The target is a bacterial DUF2164 domain-containing protein.

Target sequence: MIMKLEKDTERYLLDSIKRFFGEEMEMPVGDLKAMQILDFFVGEMGPSIYNQAIVDAQAYFTEKVSDLAGVHNQAEFDYWKKR

Starting binder sequence: SVEDDEGLPDEEVIERSYRDLIAMWDDLAELSKPFSRLSPETQQRRRDEYAGAMEEQIRRGRTDPEHRRRVKETFQEIRRYGAKVIPLFRALAS

A model of the two together, with the target as the first chain:
Amino acid sequence: MIMKLEKDTERYLLDSIKRFFGEEMEMPVGDLKAMQILDFFVGEMGPSIYNQAIVDAQAYFTEKVSDLAGVHNQAEFDYWKKR
Amino acid sequence: SVEDDEGLPDEEVIERSYRDLIAMWDDLAELSKPFSRLSPETQQRRRDEYAGAMEEQIRRGRTDPEHRRRVKETFQEIRRYGAKVIPLFRALAS
Repeated sequence: MIMKLEKDTERYLLDSIKRFFGEEMEMPVGDLKAMQILDFFVGEMGPSIYNQAIVDAQAYFTEKVSDLAGVHNQAEFDYWKKR
Repeated sequence: SVEDDEGLPDEEVIERSYRDLIAMWDDLAELSKPFSRLSPETQQRRRDEYAGAMEEQIRRGRTDPEHRRRVKETFQEIRRYGAKVIPLFRALAS
């Protein structure tokens, strides 16, 4: 597991899951089912989200350096396109 | 650390920041399963491209004081970000 939830966060997410299933899916669930659903999502989706966050961090490094090069992409043949 | 930069010439801050940014790239590469699955040649090429991009901006700053200031500020910004997120990624991976 790549995430450890604080108690307040866990409580919020459990309530959010119950609300979503009851209101959006018309499939009311109680506390036990909501906990099972949360555990499944954290275990199954958490690692993928974590890996993407690291990919995005590397991209941040390269994007900030690219910003220093300027946004002056040398736009060729651009004169008539702005009219 | 970032506080150690106060009073230093821009060029020295930039050099120290550059070395930290290379080390942080290496830390992220080690933590990244998607990146670690790339061939060693591709991993090295990506690192060389990143290092080369920074070196080009440093070179431009040698004759352009305004650009040099922007390079310093940007490298410091990236360094602050990396110093916050890399320990977090390590803690979550353990």

All structures and binding effects described here are computed, not measured.

## Candidate 1

Would mutating the binder's methionine 24 to tyrosine, alanine 53 to threonine and isoleucine 78 to tyrosine be a gain or a loss? Binder Met24 rests on target Phe61, binder Ala53 grazes target Val65, and binder Ile78 contacts target Phe61 and Lys64.

Prediction: A large loss, so the starting binder remains the working design. No reliable binding pose emerges. Two new rings may crowd target Phe61, though no mutation is tested alone.

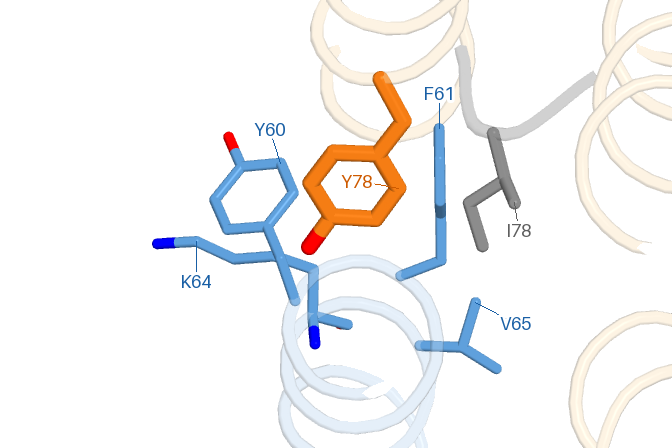
Isoleucine 78 to tyrosine by target Tyr60, Phe61, Lys64 and Val65, with the old side chain gray, the new one orange and the target blue. Here and below, any dashes link polar atoms that lie close in one sampled model; the description keeps to bonds found in a majority of the models.

## Candidate 2

Evaluate leucine 31 to isoleucine, tyrosine 50 to serine, tyrosine 81 to tryptophan and leucine 92 to tyrosine: better binder, worse or equivalent? Leu31 skims target Tyr50 and Ile54, binder Tyr50 meets target Phe61, Tyr81 covers target Ala57, Tyr60 and Phe61, and Leu92 touches target Tyr50.

Prediction: Worse binder. Ile31 packs more closely, and Trp81 and Tyr92 keep the same partners, but Ser50 hardly reaches target Phe61. Losing that ring contact may contribute.

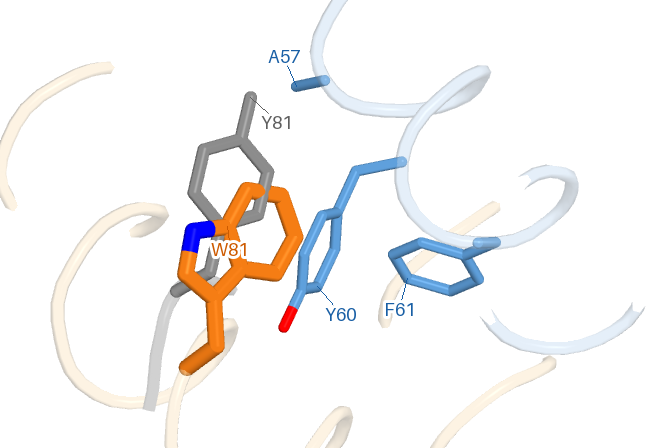
Tyrosine 81 to tryptophan by target Ala57, Tyr60 and Phe61.

## Candidate 3

How does binding compare after leucine 21 to alanine, phenylalanine 35 to tryptophan, phenylalanine 89 to methionine and arginine 90 to glutamate? Leu21 grazes target Phe61, Phe35 meets target Gln58, and Arg90 has no steady partner. Phe89 spans target Tyr50, Ala53, Ile54 and Ala57.

Prediction: It binds about as the working design does, and is not kept. Trp35 shifts to target Pro47 and Tyr50, while Met89 keeps every partner but target Ala57. Flexible, nonpolar methionine may be an adequate stand-in for the ring.

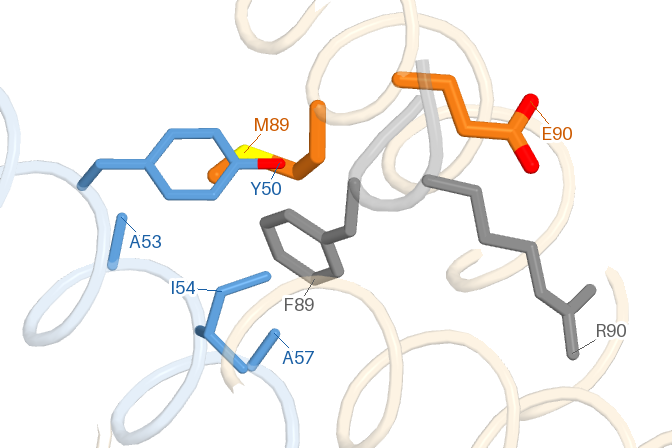
Phenylalanine 89 to methionine and arginine 90 to glutamate by target Tyr50, Ala53, Ile54 and Ala57.

## Candidate 4

Would lysine 33 to proline be a gain or a loss? Lys33, at the start of the binder's second helix, only brushes target Asn51.

Prediction: A gain, making this the working design. Pro33 packs against target Tyr50 and Asn51. Binder Leu31 and Ser32 gain hydrogen bonds to target Tyr50 and Gln58, respectively, while Phe89 loses its backbone bond to target Tyr50. Proline restricts the backbone and suits helix starts, so it probably steadies this turn.

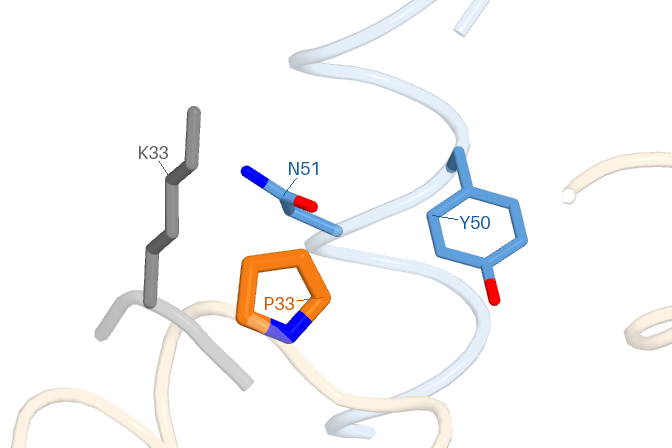
Lysine 33 to proline by target Tyr50 and Asn51.

## Candidate 5

Evaluate glutamate 77 to methionine: better, worse or equivalent? Glu77 forms a salt bridge with target Lys64 and a hydrogen bond with target Tyr60.

Prediction: Much worse, with no dependable pose. Uncharged methionine cannot pair with lysine and hydrogen-bonds poorly, which likely explains the drop.

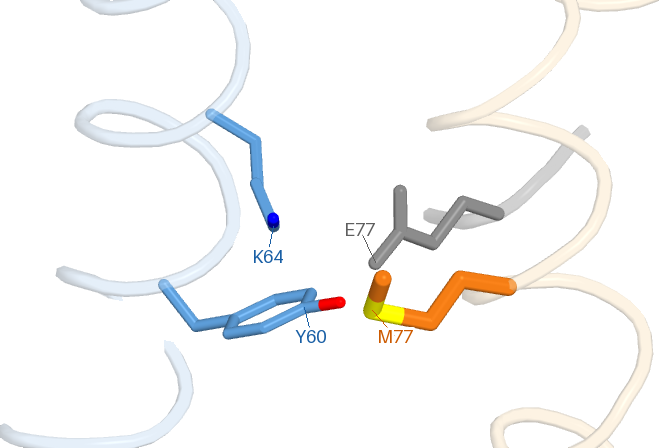
Glutamate 77 to methionine, overlaid on the earlier pose by target Tyr60 and Lys64.

## Candidate 6

How does binding compare after methionine 24 to phenylalanine, leucine 28 to methionine, proline 33 to glycine and tyrosine 50 to tryptophan? Met24 touches target Phe61, Leu28 spans target Ile54, Ala57, Gln58 and Phe61, and Pro33 meets target Tyr50 and Asn51. Binder Tyr50 covers target Phe61, Thr62 and Val65.

Prediction: It binds more weakly. Phe24 and Met28 keep their partners, but Trp50 loses target Val65. Gly33 has no steady contact, and the hydrogen bonds that came with proline vanish, suggesting a looser turn.

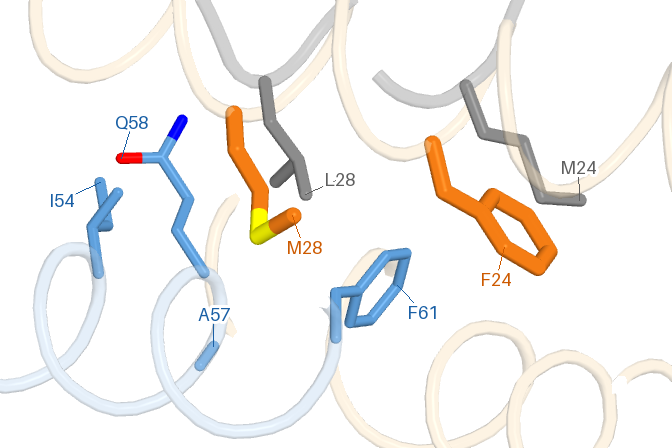
Leucine 28 to methionine and methionine 24 to phenylalanine by target Ile54, Ala57, Gln58 and Phe61.

## Candidate 7

Would alanine 29 to threonine, arginine 70 to valine, isoleucine 78 to methionine and alanine 93 to isoleucine be a gain or a loss? Ile78 contacts target Phe61 and Lys64. Ala29 only grazes target Gln58, Arg70 target Leu68, and Ala93 target Met1 and Tyr50.

Prediction: A gain, and all four enter the working design. Thr29 hydrogen-bonds to target Gln58, Met78 adds target Tyr60 and Val65, and Val70 and Ile93 turn glancing contacts into packing. Fuller coverage probably helps, though the credit cannot be divided. Glu77 keeps its salt bridge but loses its bond to target Tyr60.

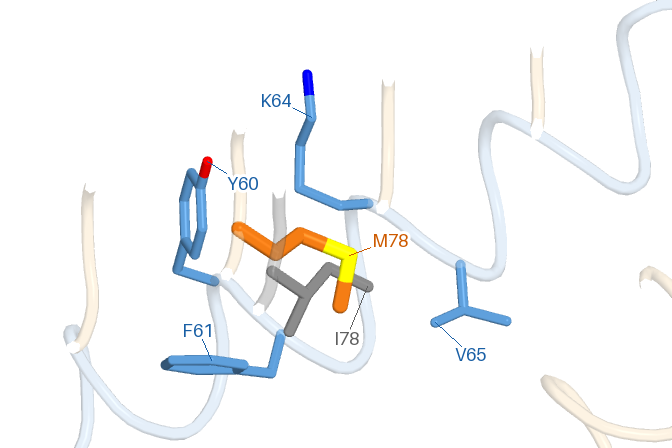
Isoleucine 78 to methionine by target Tyr60, Phe61, Lys64 and Val65.

## Candidate 8

Evaluate serine 36 to glutamine: better, worse or equivalent? Ser36 has no lasting target contact.

Prediction: About equivalent, and not kept. Gln36 finds no partner either, so this polar swap probably lies outside the interface.

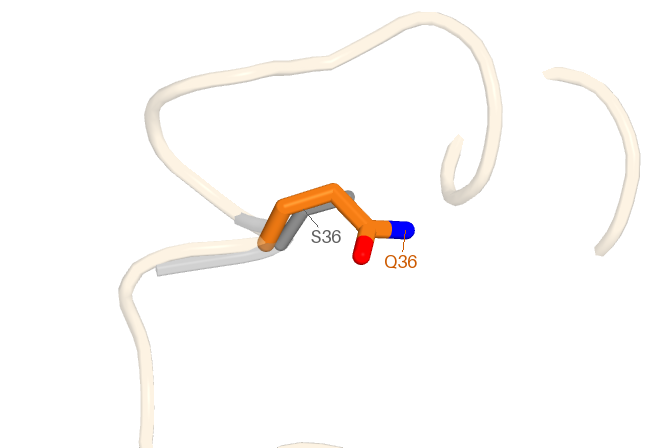
Serine 36 to glutamine, with no target residue near enough to draw.

## Candidate 9

How does binding compare after threonine 29 to aspartate, serine 32 to glycine, arginine 60 to histidine and glutamate 77 to asparagine? Thr29 hydrogen-bonds to target Gln58, and Arg60 to the backbone of target Ala69. Ser32 touches target Ile54, and Glu77 pairs with target Lys64.

Prediction: It binds far more weakly, without a trustworthy pose. Neutral Asn77 cannot form the salt bridge, a plausible cause among four changes.

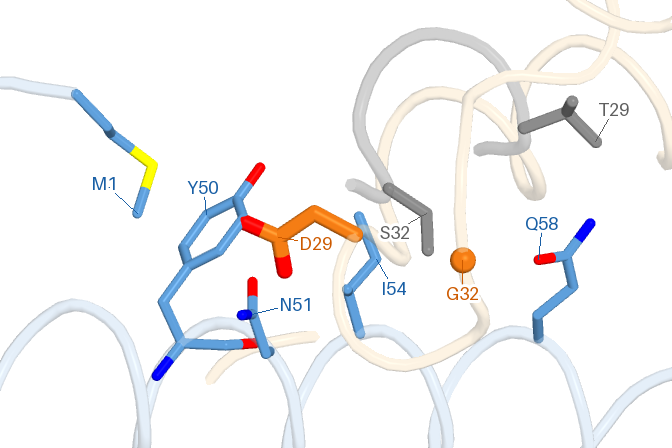
Serine 32 to glycine and threonine 29 to aspartate, overlaid on the earlier pose near target Tyr50, Ile54 and Gln58.

## Candidate 10

Would arginine 60 to lysine, aspartate 64 to threonine, glutamate 77 to phenylalanine and serine 94 to aspartate be a gain or a loss? Arg60 bonds to target Ala69 and Glu77 to target Lys64. Asp64 skims target His72, and Ser94 target Lys4.

Prediction: A large loss, with no reliable pose. Removing the charge at binder position 77 is again the likeliest cause, although it is not isolated here.

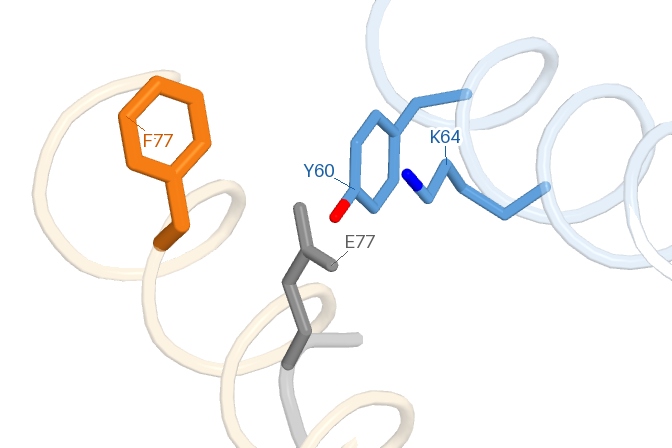
Glutamate 77 to phenylalanine, overlaid on the earlier pose by target Tyr60 and Lys64.

## Candidate 11

Evaluate the binder's tyrosine 50 to tryptophan alone: better, worse or equivalent? The tyrosine lies against target Phe61, Thr62 and Val65.

Prediction: Much worse, and the pose becomes uncertain. The larger ring may fit poorly here. It does find a pose in candidate 6, so its effect seems to depend on the surrounding residues.

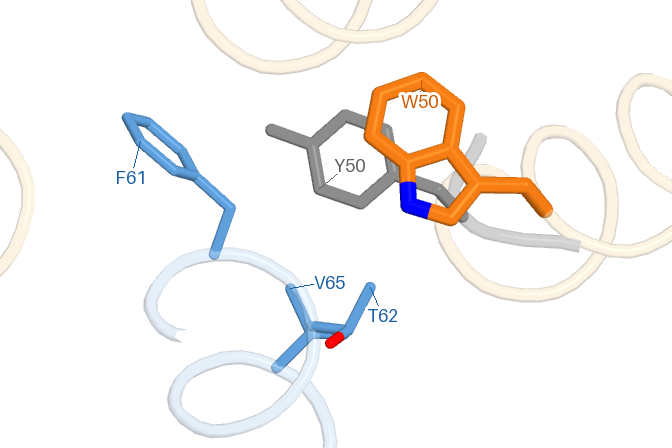
Tyrosine 50 to tryptophan, overlaid on the earlier pose by target Phe61, Thr62 and Val65.

## Candidate 12

How does binding compare after serine 36 to glutamine, valine 70 to arginine and leucine 88 to glutamate? Val70 touches target Leu68, and the other two have no steady partner.

Prediction: It binds more tightly and becomes the working design. The restored Arg70 packs on target Leu68, while Gln36 and Glu88 stay clear of the target. The contacts do not explain the gain, though glutamine alone makes little difference in candidate 8.

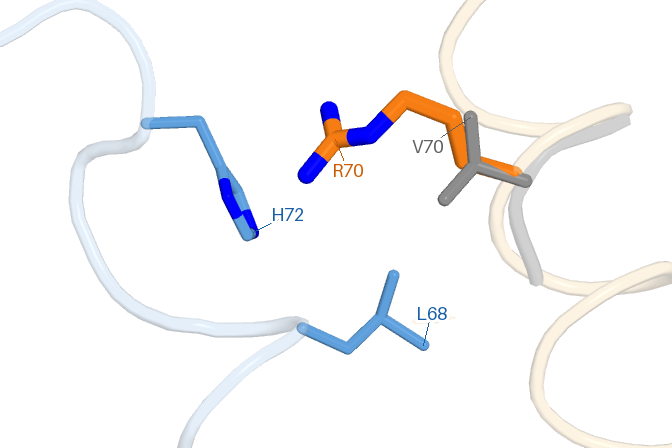
Valine 70 to arginine by target Leu68 and His72.

## Candidate 13

Would methionine 24 to leucine, histidine 67 to lysine, phenylalanine 75 to leucine and leucine 92 to glycine be a gain or a loss? Met24 meets target Phe61, and His67 and Phe75 meet target Leu68. Leu92 packs against target Met3 and Tyr50 and shares a backbone hydrogen bond with target Lys4.

Prediction: A large loss. Leu24 and Leu75 lose steady contact, and Gly92 only grazes target Met3. Lys67 bonds to the backbone of target Leu68 and reaches target His72, apparently too little to offset the lost nonpolar packing.

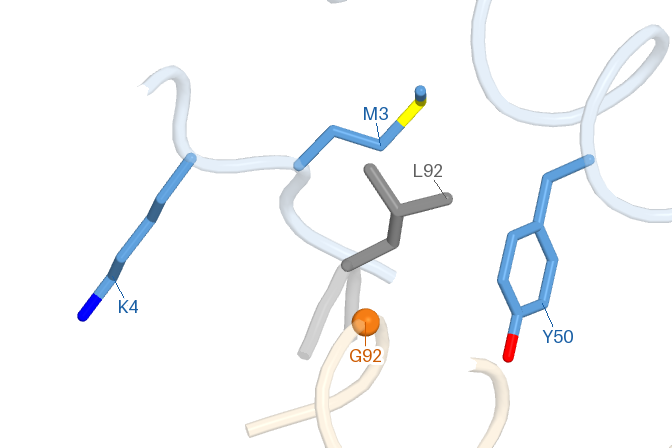
Leucine 92 to glycine by target Met3, Lys4 and Tyr50.

## Candidate 14

Evaluate leucine 31 to tryptophan, proline 33 to serine, methionine 54 to phenylalanine and alanine 91 to glutamate: better, worse or equivalent? Leu31 makes a backbone hydrogen bond with target Tyr50, and Met54 touches target Val65. Pro33 now only brushes target Tyr50 and Asn51, and Ala91 target Lys4.

Prediction: Much worse. Phe54 keeps its partner, but Trp31 trades its hydrogen bond for packing on target Met1, and Thr29 and Phe35 lose target Gln58. Added bulk and the missing proline may distort the turn.

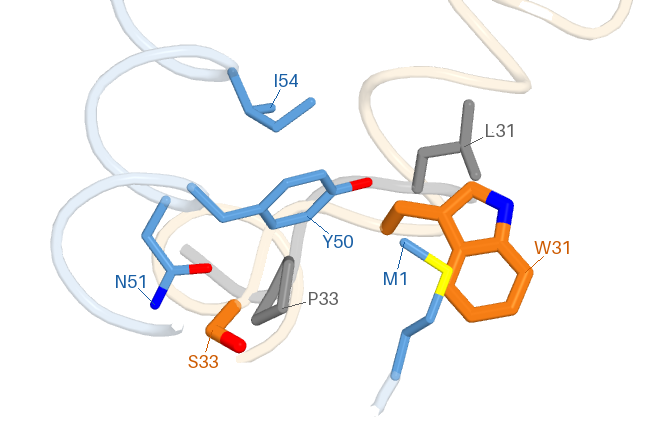
Leucine 31 to tryptophan and proline 33 to serine by target Met1, Tyr50, Asn51 and Ile54.

## Candidate 15

How does binding compare after leucine 28 to phenylalanine, leucine 31 to isoleucine and proline 33 to alanine? Leu28 contacts target Ile54, Gln58 and Phe61, Leu31 bonds to target Tyr50, and Pro33 skims target Tyr50 and Asn51.

Prediction: It binds far more weakly. Phe28 adds target Ala57 and Ile31 meets target Ile54, but the hydrogen bonds from binder positions 29 and 31 disappear. The segment around the turn probably sits less well.

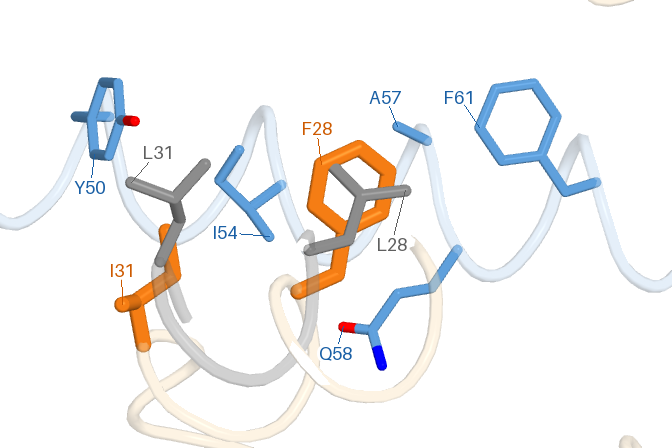
Leucine 28 to phenylalanine and leucine 31 to isoleucine by target Tyr50, Ile54, Ala57, Gln58 and Phe61.

## Candidate 16

Would proline 33 to alanine, glutamate 77 to aspartate and phenylalanine 89 to isoleucine be a gain or a loss? Pro33 grazes target Tyr50 and Asn51, Glu77 pairs with target Lys64, and Phe89 covers target Tyr50, Ala53, Ile54 and Ala57.

Prediction: A large loss. Asp77 keeps the charge but loses the salt bridge, presumably because it is shorter. Ile89 misses both target alanines, and losing proline may add to the cost.

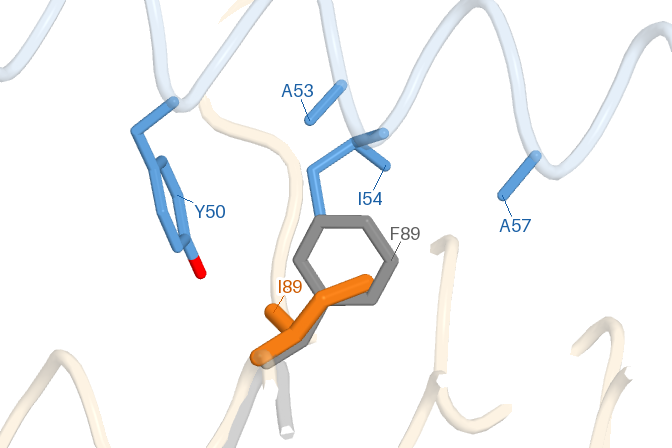
Phenylalanine 89 to isoleucine by target Tyr50, Ala53, Ile54 and Ala57.

## Candidate 17

Evaluate leucine 31 to tyrosine, phenylalanine 35 to serine, tyrosine 50 to glutamate and tyrosine 81 to phenylalanine: better, worse or equivalent? Leu31 bonds to target Tyr50, and Phe35 touches target Gln58. Binder Tyr50 meets target Phe61 and Thr62, and Tyr81 covers target Ala57, Tyr60 and Phe61.

Prediction: Worse binder. Tyr31 and Phe81 preserve their contacts, and Glu50 even adds a hydrogen bond to target Thr62, but Ser35 loses touch. Replacing two rings with polar groups may cost more than that bond returns.

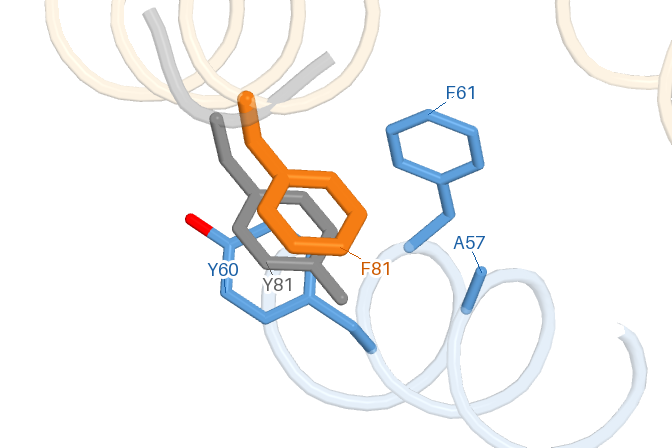
Tyrosine 81 to phenylalanine by target Ala57, Tyr60 and Phe61.

## Candidate 18

How does binding compare after tryptophan 25 to tyrosine, leucine 28 to phenylalanine, arginine 60 to lysine and phenylalanine 89 to alanine? Trp25 contacts target Gln58 and Thr62, and Leu28 target Ile54, Gln58 and Phe61. Arg60 bonds to target Ala69, and Phe89 covers the patch from target Tyr50 to Ala57.

Prediction: It binds far more weakly. Tyr25 only skims target Glu76, Phe28 and Lys60 lose steady contact, and Ala89 retains just target Tyr50. Leu21, Met24 and Thr29 also lose their partners, suggesting that the binder's first helix is displaced.

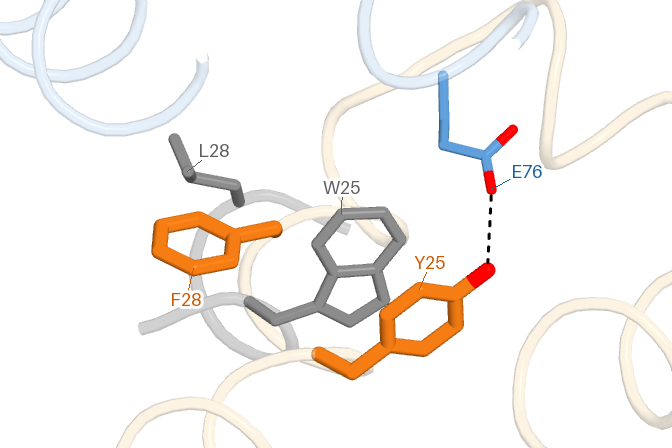
Leucine 28 to phenylalanine and tryptophan 25 to tyrosine near target Glu76, with the old binder overlaid on the new pose.

## Candidate 19

Would proline 34 to glycine be a gain or a loss? Pro34 rests against target Asn51 and Val55.

Prediction: A loss. Gly34 holds neither partner, and neighboring Phe35 loses target Gln58. Proline probably supplies both packing surface and rigidity.

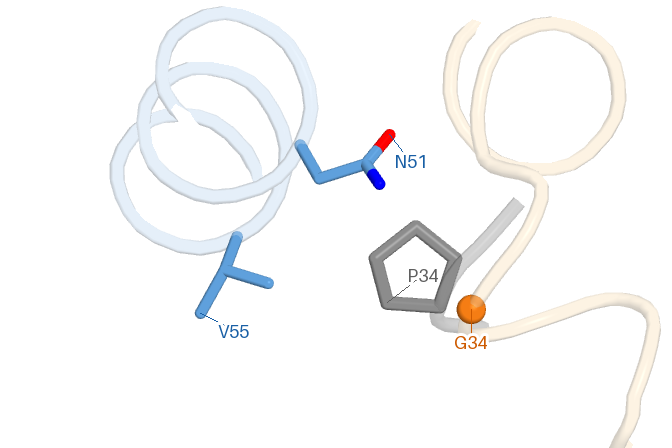
Proline 34 to glycine by target Asn51 and Val55.

## What the predictions favor

The best design overall is candidate 12, predicted to bind far better than the start, with a confidently modelled interface. It carries alanine 29 to threonine, lysine 33 to proline, serine 36 to glutamine, isoleucine 78 to methionine, leucine 88 to glutamate and alanine 93 to isoleucine.

Final binder sequence: SVEDDEGLPDEEVIERSYRDLIAMWDDLTELSPPFQRLSPETQQRRRDEYAGAMEEQIRRGRTDPEHRRRVKETFQEMRRYGAKVIPEFRALIS

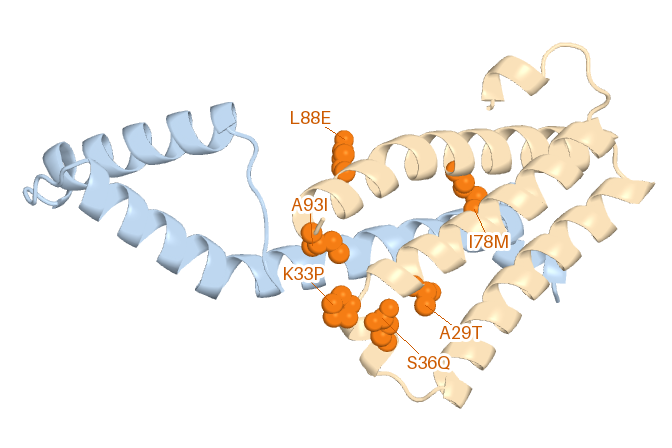
The final complex, with the target pale blue, the binder pale orange and side chains that differ from the start as orange spheres.

The predictions favor broad, mostly nonpolar coverage of the target helix from Tyr50 to Ala69. Target Phe61 is central, surrounded by binder Leu21, Met24, Leu28, Tyr50, Met78 and Tyr81. At one end, large hydrophobic side chains at binder positions 89, 92 and 93 cover target Tyr50 and its neighbors. At the other, binder His67, Val71 and Phe75 help enclose target Leu68.

Among polar contacts, the clearest preference is for glutamate at binder position 77, long enough to reach target Lys64. The best design also has hydrogen bonds from binder Thr29 to target Gln58 and from binder Arg60 to target Ala69. Prolines at binder positions 33 and 34 are each favored in single comparisons.

The predictions argue against neutralizing binder Glu77, replacing binder Tyr50 with tryptophan or loosening the proline turn. Less certainly, since the mutations come in groups, they disfavor shortening Glu77, cutting hydrophobic contacts down to glycine, alanine or serine, and crowding new rings around target Phe61.